# Reading a nanobody interface with a DUF458 protein

The target is a DUF458 domain-containing protein from Bacillota, possibly a single domain of it. The site is mostly helical and mixes hydrophobic and charged side chains.

Target sequence: MQFISPTDGCLSAEDTFQTIMDFVKEEENKYRLIVGTDSQPGFDEAVFVTAIVIYRVGRGGRYFYHKSSINFKAGMKQRIFYEVSRSLKVAGELTSLLASEEVLAENVELEVHIDVGENGPTNQIIKEVVGMVVGSGFEAYIKPDAYAASTVADKFTK

Starting nanobody sequence: QVQLVESGGGLVQAGGSLRLSCAASGFTDDDYSMNWFRRAPGKEREFVAAISSSGGGTFYTDSVQGRFTISRDHAKNTVSLQMNSLRPEDTAVYYCAAVTEEGGKYYLYWGQGTRVTVSA

Predicted complex (target, then binder):
Amino acid sequence: MQFISPTDGCLSAEDTFQTIMDFVKEEENKYRLIVGTDSQPGFDEAVFVTAIVIYRVGRGGRYFYHKSSINFKAGMKQRIFYEVSRSLKVAGELTSLLASEEVLAENVELEVHIDVGENGPTNQIIKEVVGMVVGSGFEAYIKPDAYAASTVADKFTK
Amino acid sequence: QVQLVESGGGLVQAGGSLRLSCAASGFTDDDYSMNWFRRAPGKEREFVAAISSSGGGTFYTDSVQGRFTISRDHAKNTVSLQMNSLRPEDTAVYYCAAVTEEGGKYYLYWGQGTRVTVSA
């Protein structure tokens, strides 16, 4: 899996995660590490974009994204489930790296943003996907609070 | 008051099957979703499967898709996980969890877990 960064171009997943850890090490601060996935359906395929955003609280941040097309015929509910699944895989790898760096783990709050909201057709699956994220040990954010990662992901699914 | 009790765990050889059950009590209605999670030794808890309150929506993690089936019996207030073609990497404590919504907030309730061991 490869990520694209405006600053560093195309990076491996390993280099992306290391770049994020280096970003946190450069300056003592509180950090928000946000993972989210958005998708756009097609005929026999769907485009998925997973975004990683790292913010220094009160300063600025960086983002990285992975875009892929996948054979996908299921409806909206299953597509959103796969969005969450992809975010959790990335969040799990980031959490593993944070755990190996004791001091960094205390200063980084990891958030999983879910592209669902209580207004509209996605409200039917909120319990399922919130349960999936929270039960996996992550803080779950839904619309309208799930803004930053979904904005990045949406930019690149078109 | 709310209580979730898992059962059906045990020792099974690779390629075998087990059926886990989760009995729910203390809910005021059946408007809750049910999730199965598992925790392998030395690993973080991971999502396995979910079923909607209506029973019509099912979701699975990729590693169990096509091998595990989640189902719900509203009359018995139980959720089951049929696990087929078991592999050693399925060895874990399996937890059921229920998710409710009240006043715009989501609440997660846990069972105590049931151990599944899959021998090579």
């Amino acid at each position: 899996m490869q990520f694209i960064s405006p600053t560093d171009g195309c990076l491996s997943a390993e280099d992306t995660f290391q770049t994020i850890m280096d970003f946190v090490k450069e300056e003592e601060n509180k950090y928000r590490l946000i993972v989210g996935t958005d998708s756009q359906p097609g005929f026999d395929e769907a485009v998925f974009v997973t975004a990683i955003v790292i913010y220094r609280v009160g300063r600025g941040g960086r983002y990285f994204y992975h875009k892929s097309s996948i054979n996908f015929k299921a409806g909206m509910k299953q597509r959103i489930f796969y969005e969450v699944s992809r975010s959790l895989k990335v969040a799990g790898e980031l959490t593993s790296l944070l755990a190996s760096e004791e001091v960094l783990a205390e200063n980084v709050e990891l958030e999983v943003h879910i592209d669902v909201g209580e207004n509209g057709p996605t409200n039917q699956i909120i319990k399922e996907v919130v349960g999936m994220v929270v039960g996996s040990g992550f803080e779950a954010y839904i619309k309208p609070d799930a803004y930053a990662a979904s904005t990045v992901a949406d930019k690149f699914t078109k | 008051q709310v209580q979730l009790v898992e059962s059906g765990g045990g020792l099974v050889q690779a390629g075998g099957s087990l059926r886990l059950s989760c009995a729910a009590s203390g809910f005021t209605d059946d408007d809750y979703s049910m999730n199965w999670f598992r925790r392998a030794p030395g690993k973080e808890r991971e999502f396995v499967a979910a079923i909607s309150s209506s029973g019509g929506g099912t979701f699975y993690t990729d590693s169990v898709q096509g091998r595990f089936t989640i189902s719900r019996d509203h009359a018995k207030n139980t959720v089951s996980l049929q696990m087929n073609s078991l592999r050693p990497e399925d060895t874990a404590v399996y937890y059921c969890a229920a998710v409710t919504e009240e006043g715009g907030k989501y609440y997660l309730y846990w069972g105590q877990g049931t151990r599944v061991t899959v021998s090579a």

The target contributes K77, Q78, F81, Y82 and most of I125 to S136 from helices, and E118 and I142 from loops. Numbering runs sequentially along each chain and follows no antibody scheme. Every structure and outcome here is computed, and none is measured.

Each step makes one change to the nanobody and compares the result with the working design, the best variant so far. Only changes that improve on it carry forward.

## 1. S33A

Problem: Binder S33, in CDR1, rests against target E128. The claim is that S33A makes a better predicted binder. Agree or disagree?

Solution: Agree, it is predicted to bind better, and S33A joins the working design. Alanine touches both K127 and E128 of the target, while binder V99 and L108 gain contact with target G131. Removing the hydroxyl may let the helix settle closer.

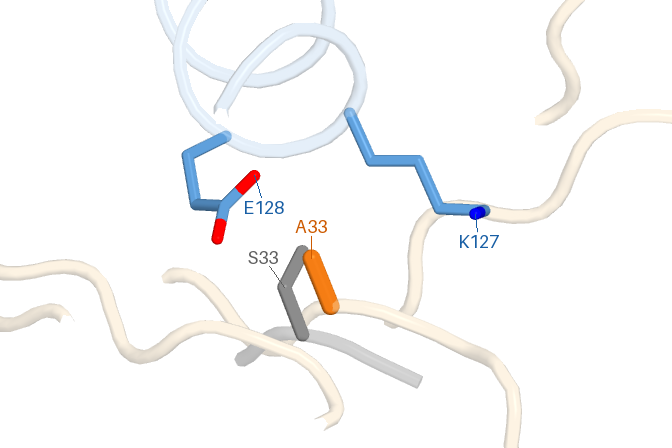
S33A is shown with the old side chain in gray, the new one in orange, and target K127 and E128 in blue. Only one of the repeated predictions is pictured each time, with dashes for its possible hydrogen bonds; a bond that most other predictions lack is treated as absent in the text.

## 2. Y32N

Problem: Binder Y32, in CDR1, only grazes target K127. Does Y32N reduce predicted affinity?

Solution: Yes, predicted affinity falls sharply. Asparagine makes no lasting target contact. Binder D31 gains a backbone hydrogen bond to target K127, but binder V99 and Y106 lose touch with target G131 and I142, respectively. The ring probably matters by supporting the neighboring loops.

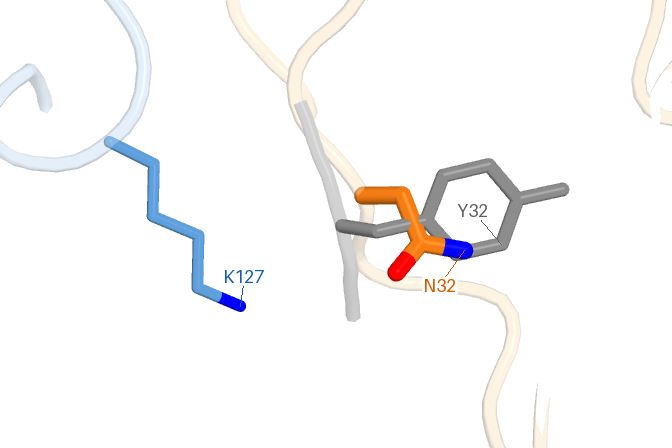
Y32N is shown beside target K127.

## 3. V99T

Problem: Binder V99, in CDR3, sits against target K127 and G131. What is the expected outcome of V99T?

Solution: Probably unchanged binding, so valine stays. Threonine keeps the same contacts, presumably because it has nearly the same shape. Elsewhere, gains and losses may cancel: binder S53 and E101 engage target E128 and K127, while binder F47 leaves target F81 and binder F59 leaves target K77 and Q78.

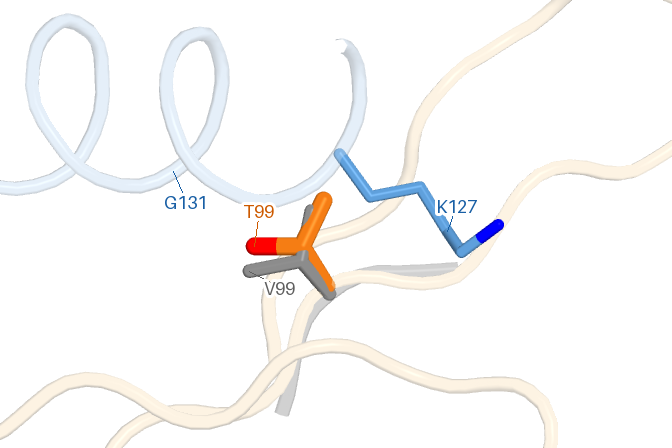
V99T is shown with target K127 and G131.

## 4. D31E

Problem: Binder D31, in CDR1, forms a salt bridge with target K127. Is D31E harmful or helpful to the complex?

Solution: Neither; the prediction is roughly neutral, and aspartate stays. A backbone hydrogen bond to the same lysine replaces the salt bridge, suggesting that this particular charge pair is dispensable.

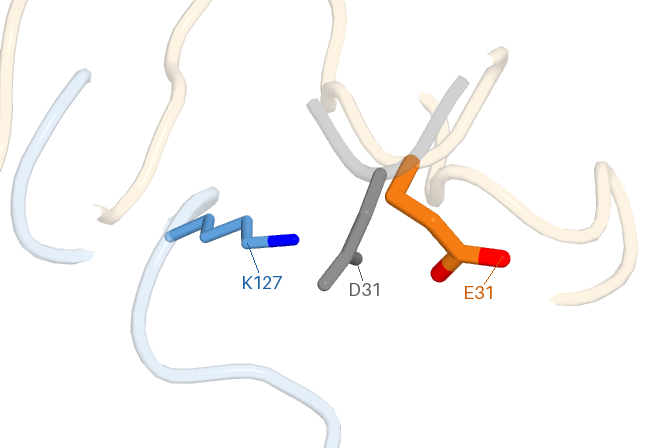
D31E appears next to target K127.

## 5. L108F

Problem: Binder L108, in CDR3, lies against target G131 and V134. How is binding affected by L108F?

Solution: Negatively, according to the prediction. Phenylalanine touches the same residues and binder E101 reaches target K127, but binder V99 loses target G131. The bulkier ring may hold its neighbor away from the helix.

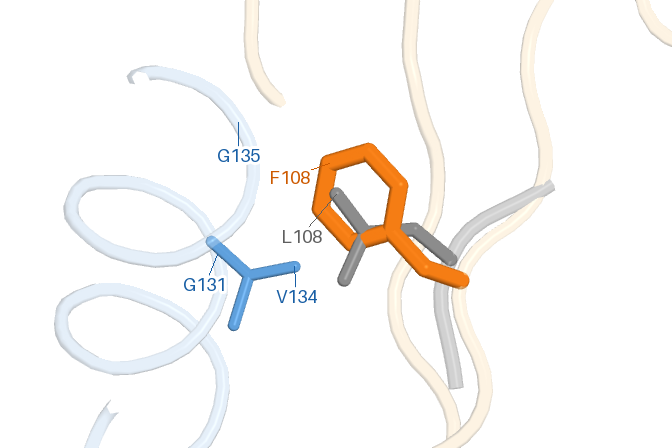
L108F is shown with target G131, V134 and G135.

## 6. L108Y

Problem: Binder L108 still covers target G131 and V134. The claim is that L108Y improves predicted binding. Agree or disagree?

Solution: Disagree; it is predicted to bind far worse. Tyrosine meets target V130 and V134, while binder V99 loses target G131 and binder Y106 loses target V130. Both aromatic replacements seem too large here, and the added hydroxyl may worsen the crowding.

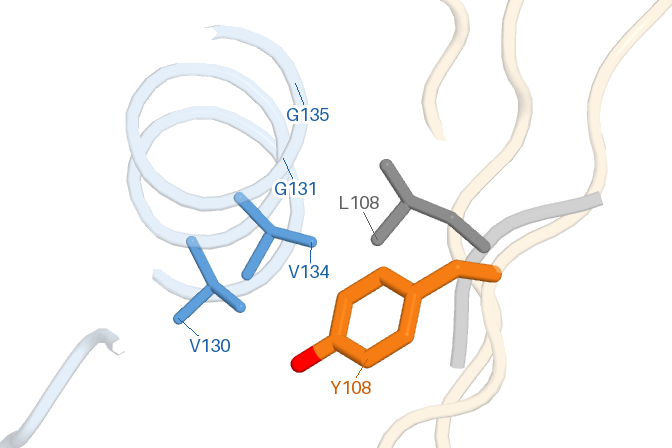
L108Y appears with target V130, G131, V134 and G135.

## 7. S52N

Problem: Binder S52, in CDR2, has only faint contact with target E128. Does S52N reduce predicted affinity?

Solution: No, predicted affinity stays about level, and serine is retained. Asparagine lies more fully against target E128, but that contact may only just repay the cost of stripping water from polar groups.

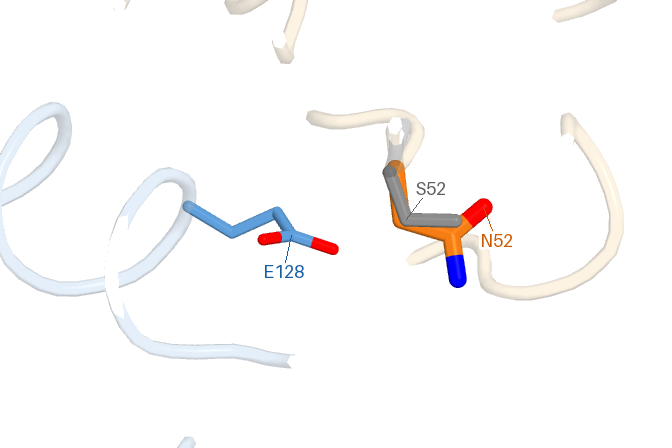
S52N is shown beside target E128.

## 8. Y106I

Problem: Binder Y106, in CDR3, hydrogen-bonds to target E118 and nestles among target I126, K127, V130 and I142. What is the expected outcome of Y106I?

Solution: Probably greatly diminished binding. Isoleucine reaches only target V130. Binder N35 also loses its hydrogen bond to the backbone of target E128, and binder L108 leaves target G131. A short, branched side chain apparently cannot span this patch.

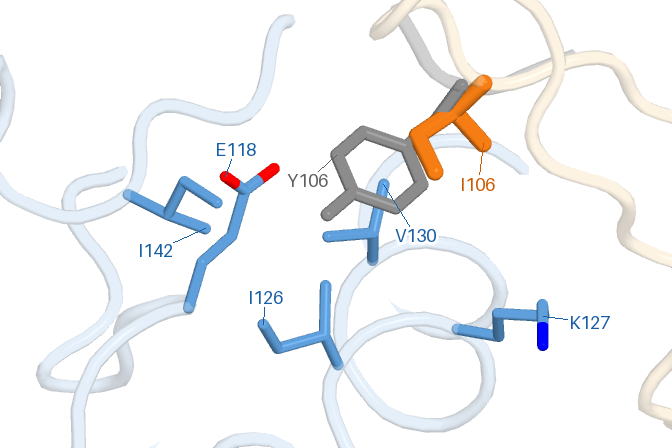
Y106I is shown among target E118, I126, K127, V130 and I142.

## 9. F59L

Problem: Binder F59, in CDR2, contacts target K77, Q78, F81 and E128. Is F59L harmful or helpful?

Solution: Harmful to the modelled complex. Leucine retains only target F81, and the backbone hydrogen bond from binder T58 to target Q78 disappears. The broad ring likely bridges the two helical stretches in a way leucine cannot.

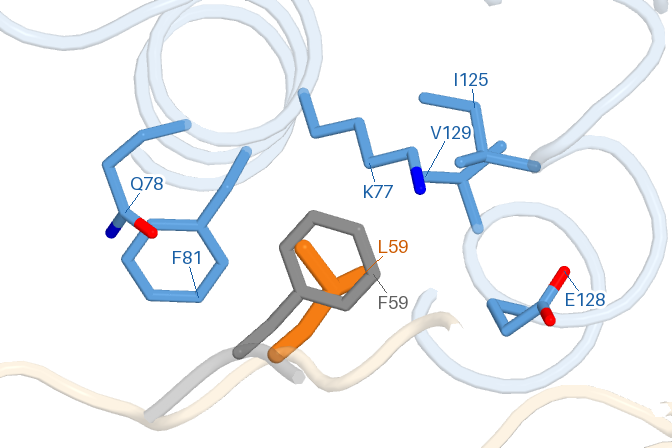
F59L appears with target K77, Q78, F81, I125, E128 and V129.

## 10. Y106M

Problem: Binder Y106 combines its hydrogen bond to target E118 with contacts to target I126, K127, V130 and I142. How is binding affected by Y106M?

Solution: Very negatively, in the prediction. Methionine keeps target I126, K127 and V130 but misses E118 and I142, and binder L108 again loses target G131. Together with isoleucine, this suggests that hydrophobicity alone is insufficient, though neither change separates the ring's role from the hydroxyl's.

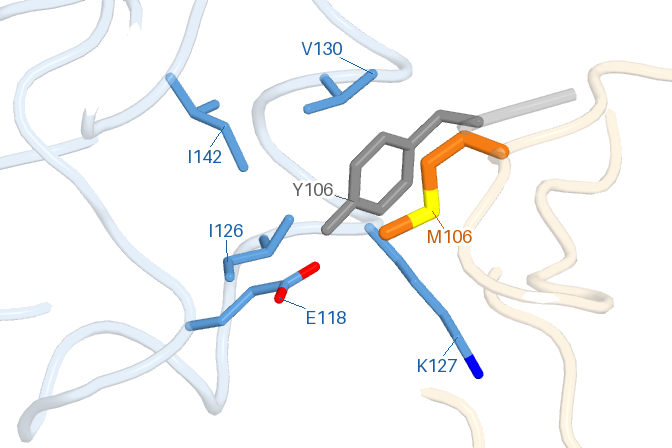
Y106M is shown among target E118, I126, K127, V130 and I142.

## 11. V99Y

Problem: Binder V99 touches target K127 and G131. The claim is that V99Y binds better than the working design in the prediction. Agree or disagree?

Solution: Disagree; predicted binding is far worse. No reliable bound arrangement emerges, so there are no new contacts to interpret. Tyrosine may simply be too big for the space valine fills.

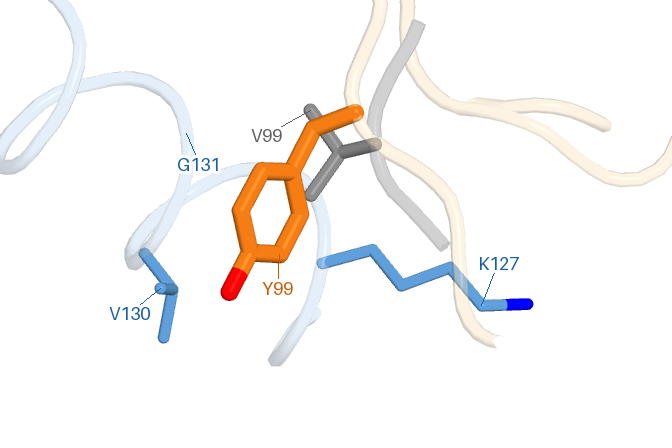
V99Y is shown with target K127, V130 and G131.

## 12. A50R

Problem: Binder A50, in CDR2, sits against target E128. Does A50R reduce predicted affinity?

Solution: Yes, the predicted loss is large, and the nanobody can no longer be placed on the target with confidence. Arginine could in principle pair with glutamate, but there is probably no room for it here.

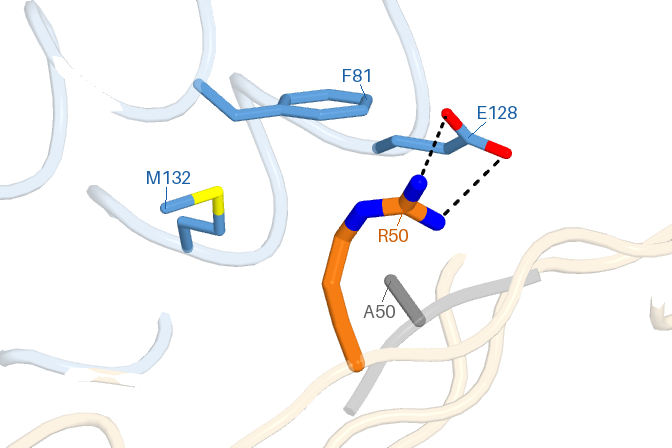
A50R appears with target F81, E128 and M132.

## 13. G57D

Problem: Binder G57, in CDR2, has no consistent contact with the target. What is the expected outcome of G57D?

Solution: Probably improved binding, and G57D joins S33A in the working design. Aspartate leans against target K77 and forms a salt bridge with it. The gain likely comes from adding a complementary charge without displacing existing contacts.

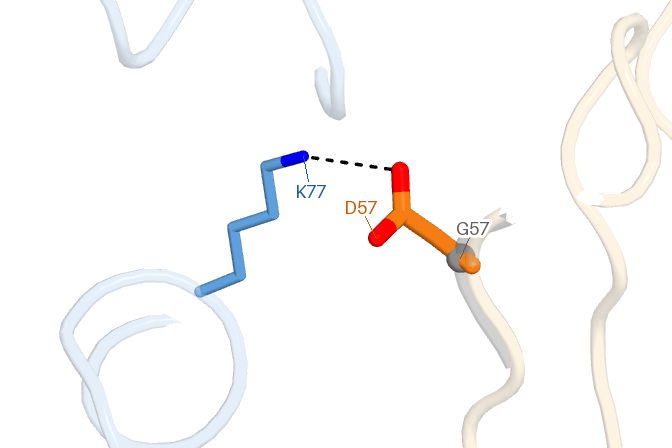
G57D is shown beside target K77.

## 14. V99G

Problem: In the updated working design, binder V99 still meets target K127 and G131. Is V99G harmful or helpful?

Solution: Harmful, by prediction. Glycine merely brushes target K127 and loses G131, although binder S52 gains contact with target E128. Removing the side chain probably leaves a gap and may loosen CDR3.

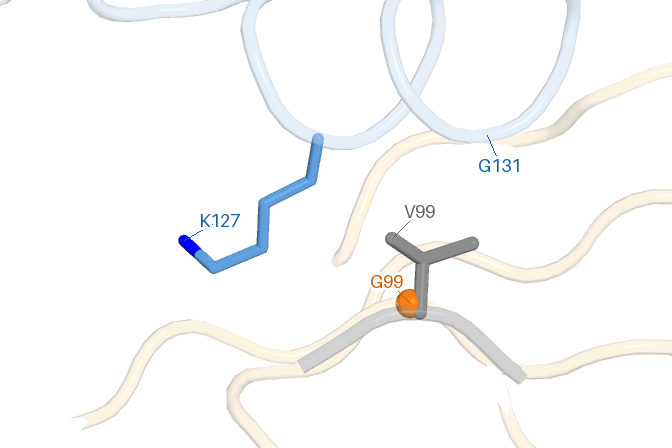
V99G appears with target K127 and G131.

## 15. V99L

Problem: V99L adds a carbon to the binder side chain facing target K127 and G131. How is binding affected?

Solution: Negatively, as modelled. Leucine keeps both contacts and adds target V130. However, binder N35 and Y106 lose their hydrogen bonds to target E128 and E118, and binder L108 leaves target G131. The extra length seems to wedge the surrounding interface apart.

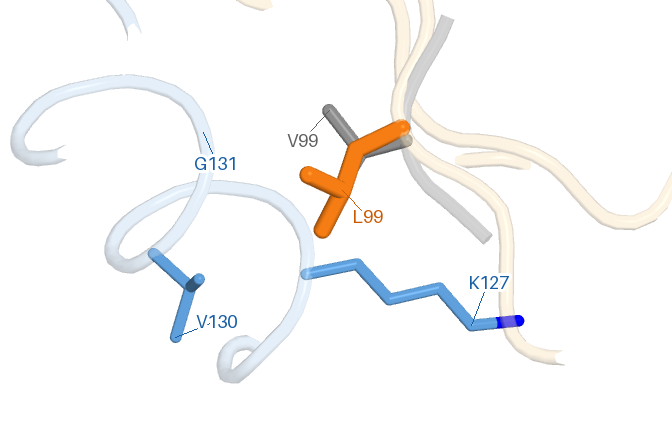
V99L is shown with target K127, V130 and G131.

## 16. S53A

Problem: Binder S53, in CDR2, skims target K127 and E128. The claim is that S53A makes a better predicted binder. Agree or disagree?

Solution: Disagree; predicted binding is about equal, so serine stays. Alanine has only a glancing contact with target E128. This position is probably too peripheral for its hydroxyl to matter much.

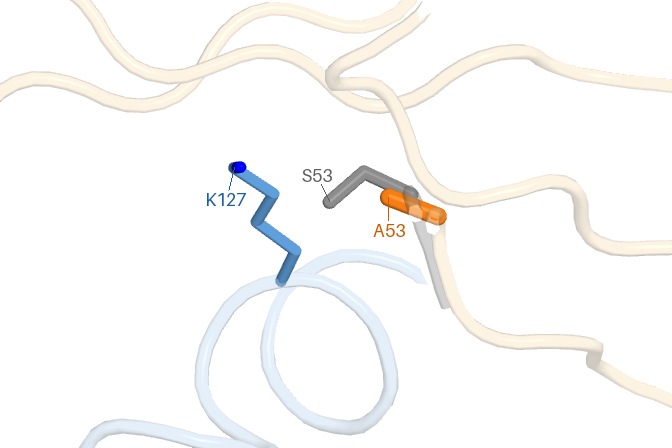
S53A appears next to target K127.

## 17. V99W

Problem: Binder V99 rests on target K127 and G131. Does V99W reduce predicted affinity?

Solution: Yes, predicted affinity drops steeply. Tryptophan spreads across target K127, V130, G131 and V134. Meanwhile, binder N35 loses its hydrogen bond to target E128, and binder Y106 and L108 lose target V130 and G131, respectively. Like leucine, it appears to gain contacts at its neighbors' expense.

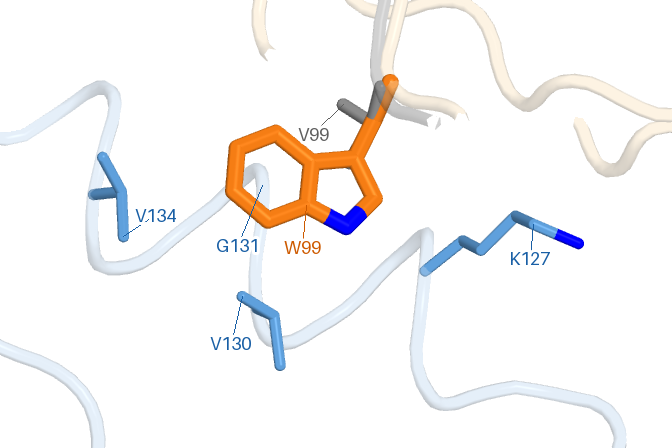
V99W is shown with target K127, V130, G131 and V134.

## What this target wants from a binder

The best design overall carries S33A/G57D and is predicted to bind far better than the start, with a confidently modelled interface.

Final sequence: QVQLVESGGGLVQAGGSLRLSCAASGFTDDDYAMNWFRRAPGKEREFVAAISSSGGDTFYTDSVQGRFTISRDHAKNTVSLQMNSLRPEDTAVYYCAAVTEEGGKYYLYWGQGTRVTVSA

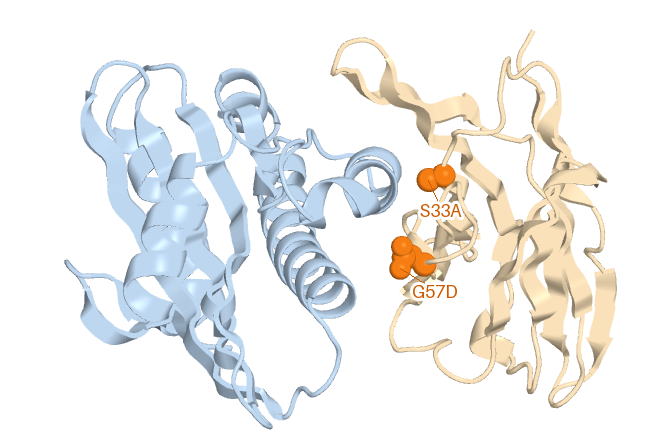
The whole final complex is shown with the target in pale blue, the binder in pale orange, and the S33A/G57D side chains as orange spheres.

The predictions favor compact side chains along the target helix running through K127, E128, G131 and V134: alanine at binder positions 33 and 50, valine or the similarly shaped threonine at 99, and leucine at 108. On either side they favor aromatics, with binder Y106 reaching target E118 and binder F59 covering the patch around target F81. Binder Y32 is also preferred, probably as structural support.

Aspartate is favored at binder position 57, opposite target K77, while positions 31, 52 and 53 tolerate the modest changes tried. Binder framework residues F37, R45, F47 and W110 complete the modelled interface around target F81, M132 and G135, and binder N35 bonds to the helix backbone, though no step changes these positions.

The predictions disfavor enlarging or removing the side chain at binder position 99, placing aromatics at 108 or arginine at 50, and giving up the rings at 32, 59 or 106. They favor added contacts where the neighboring ones survive.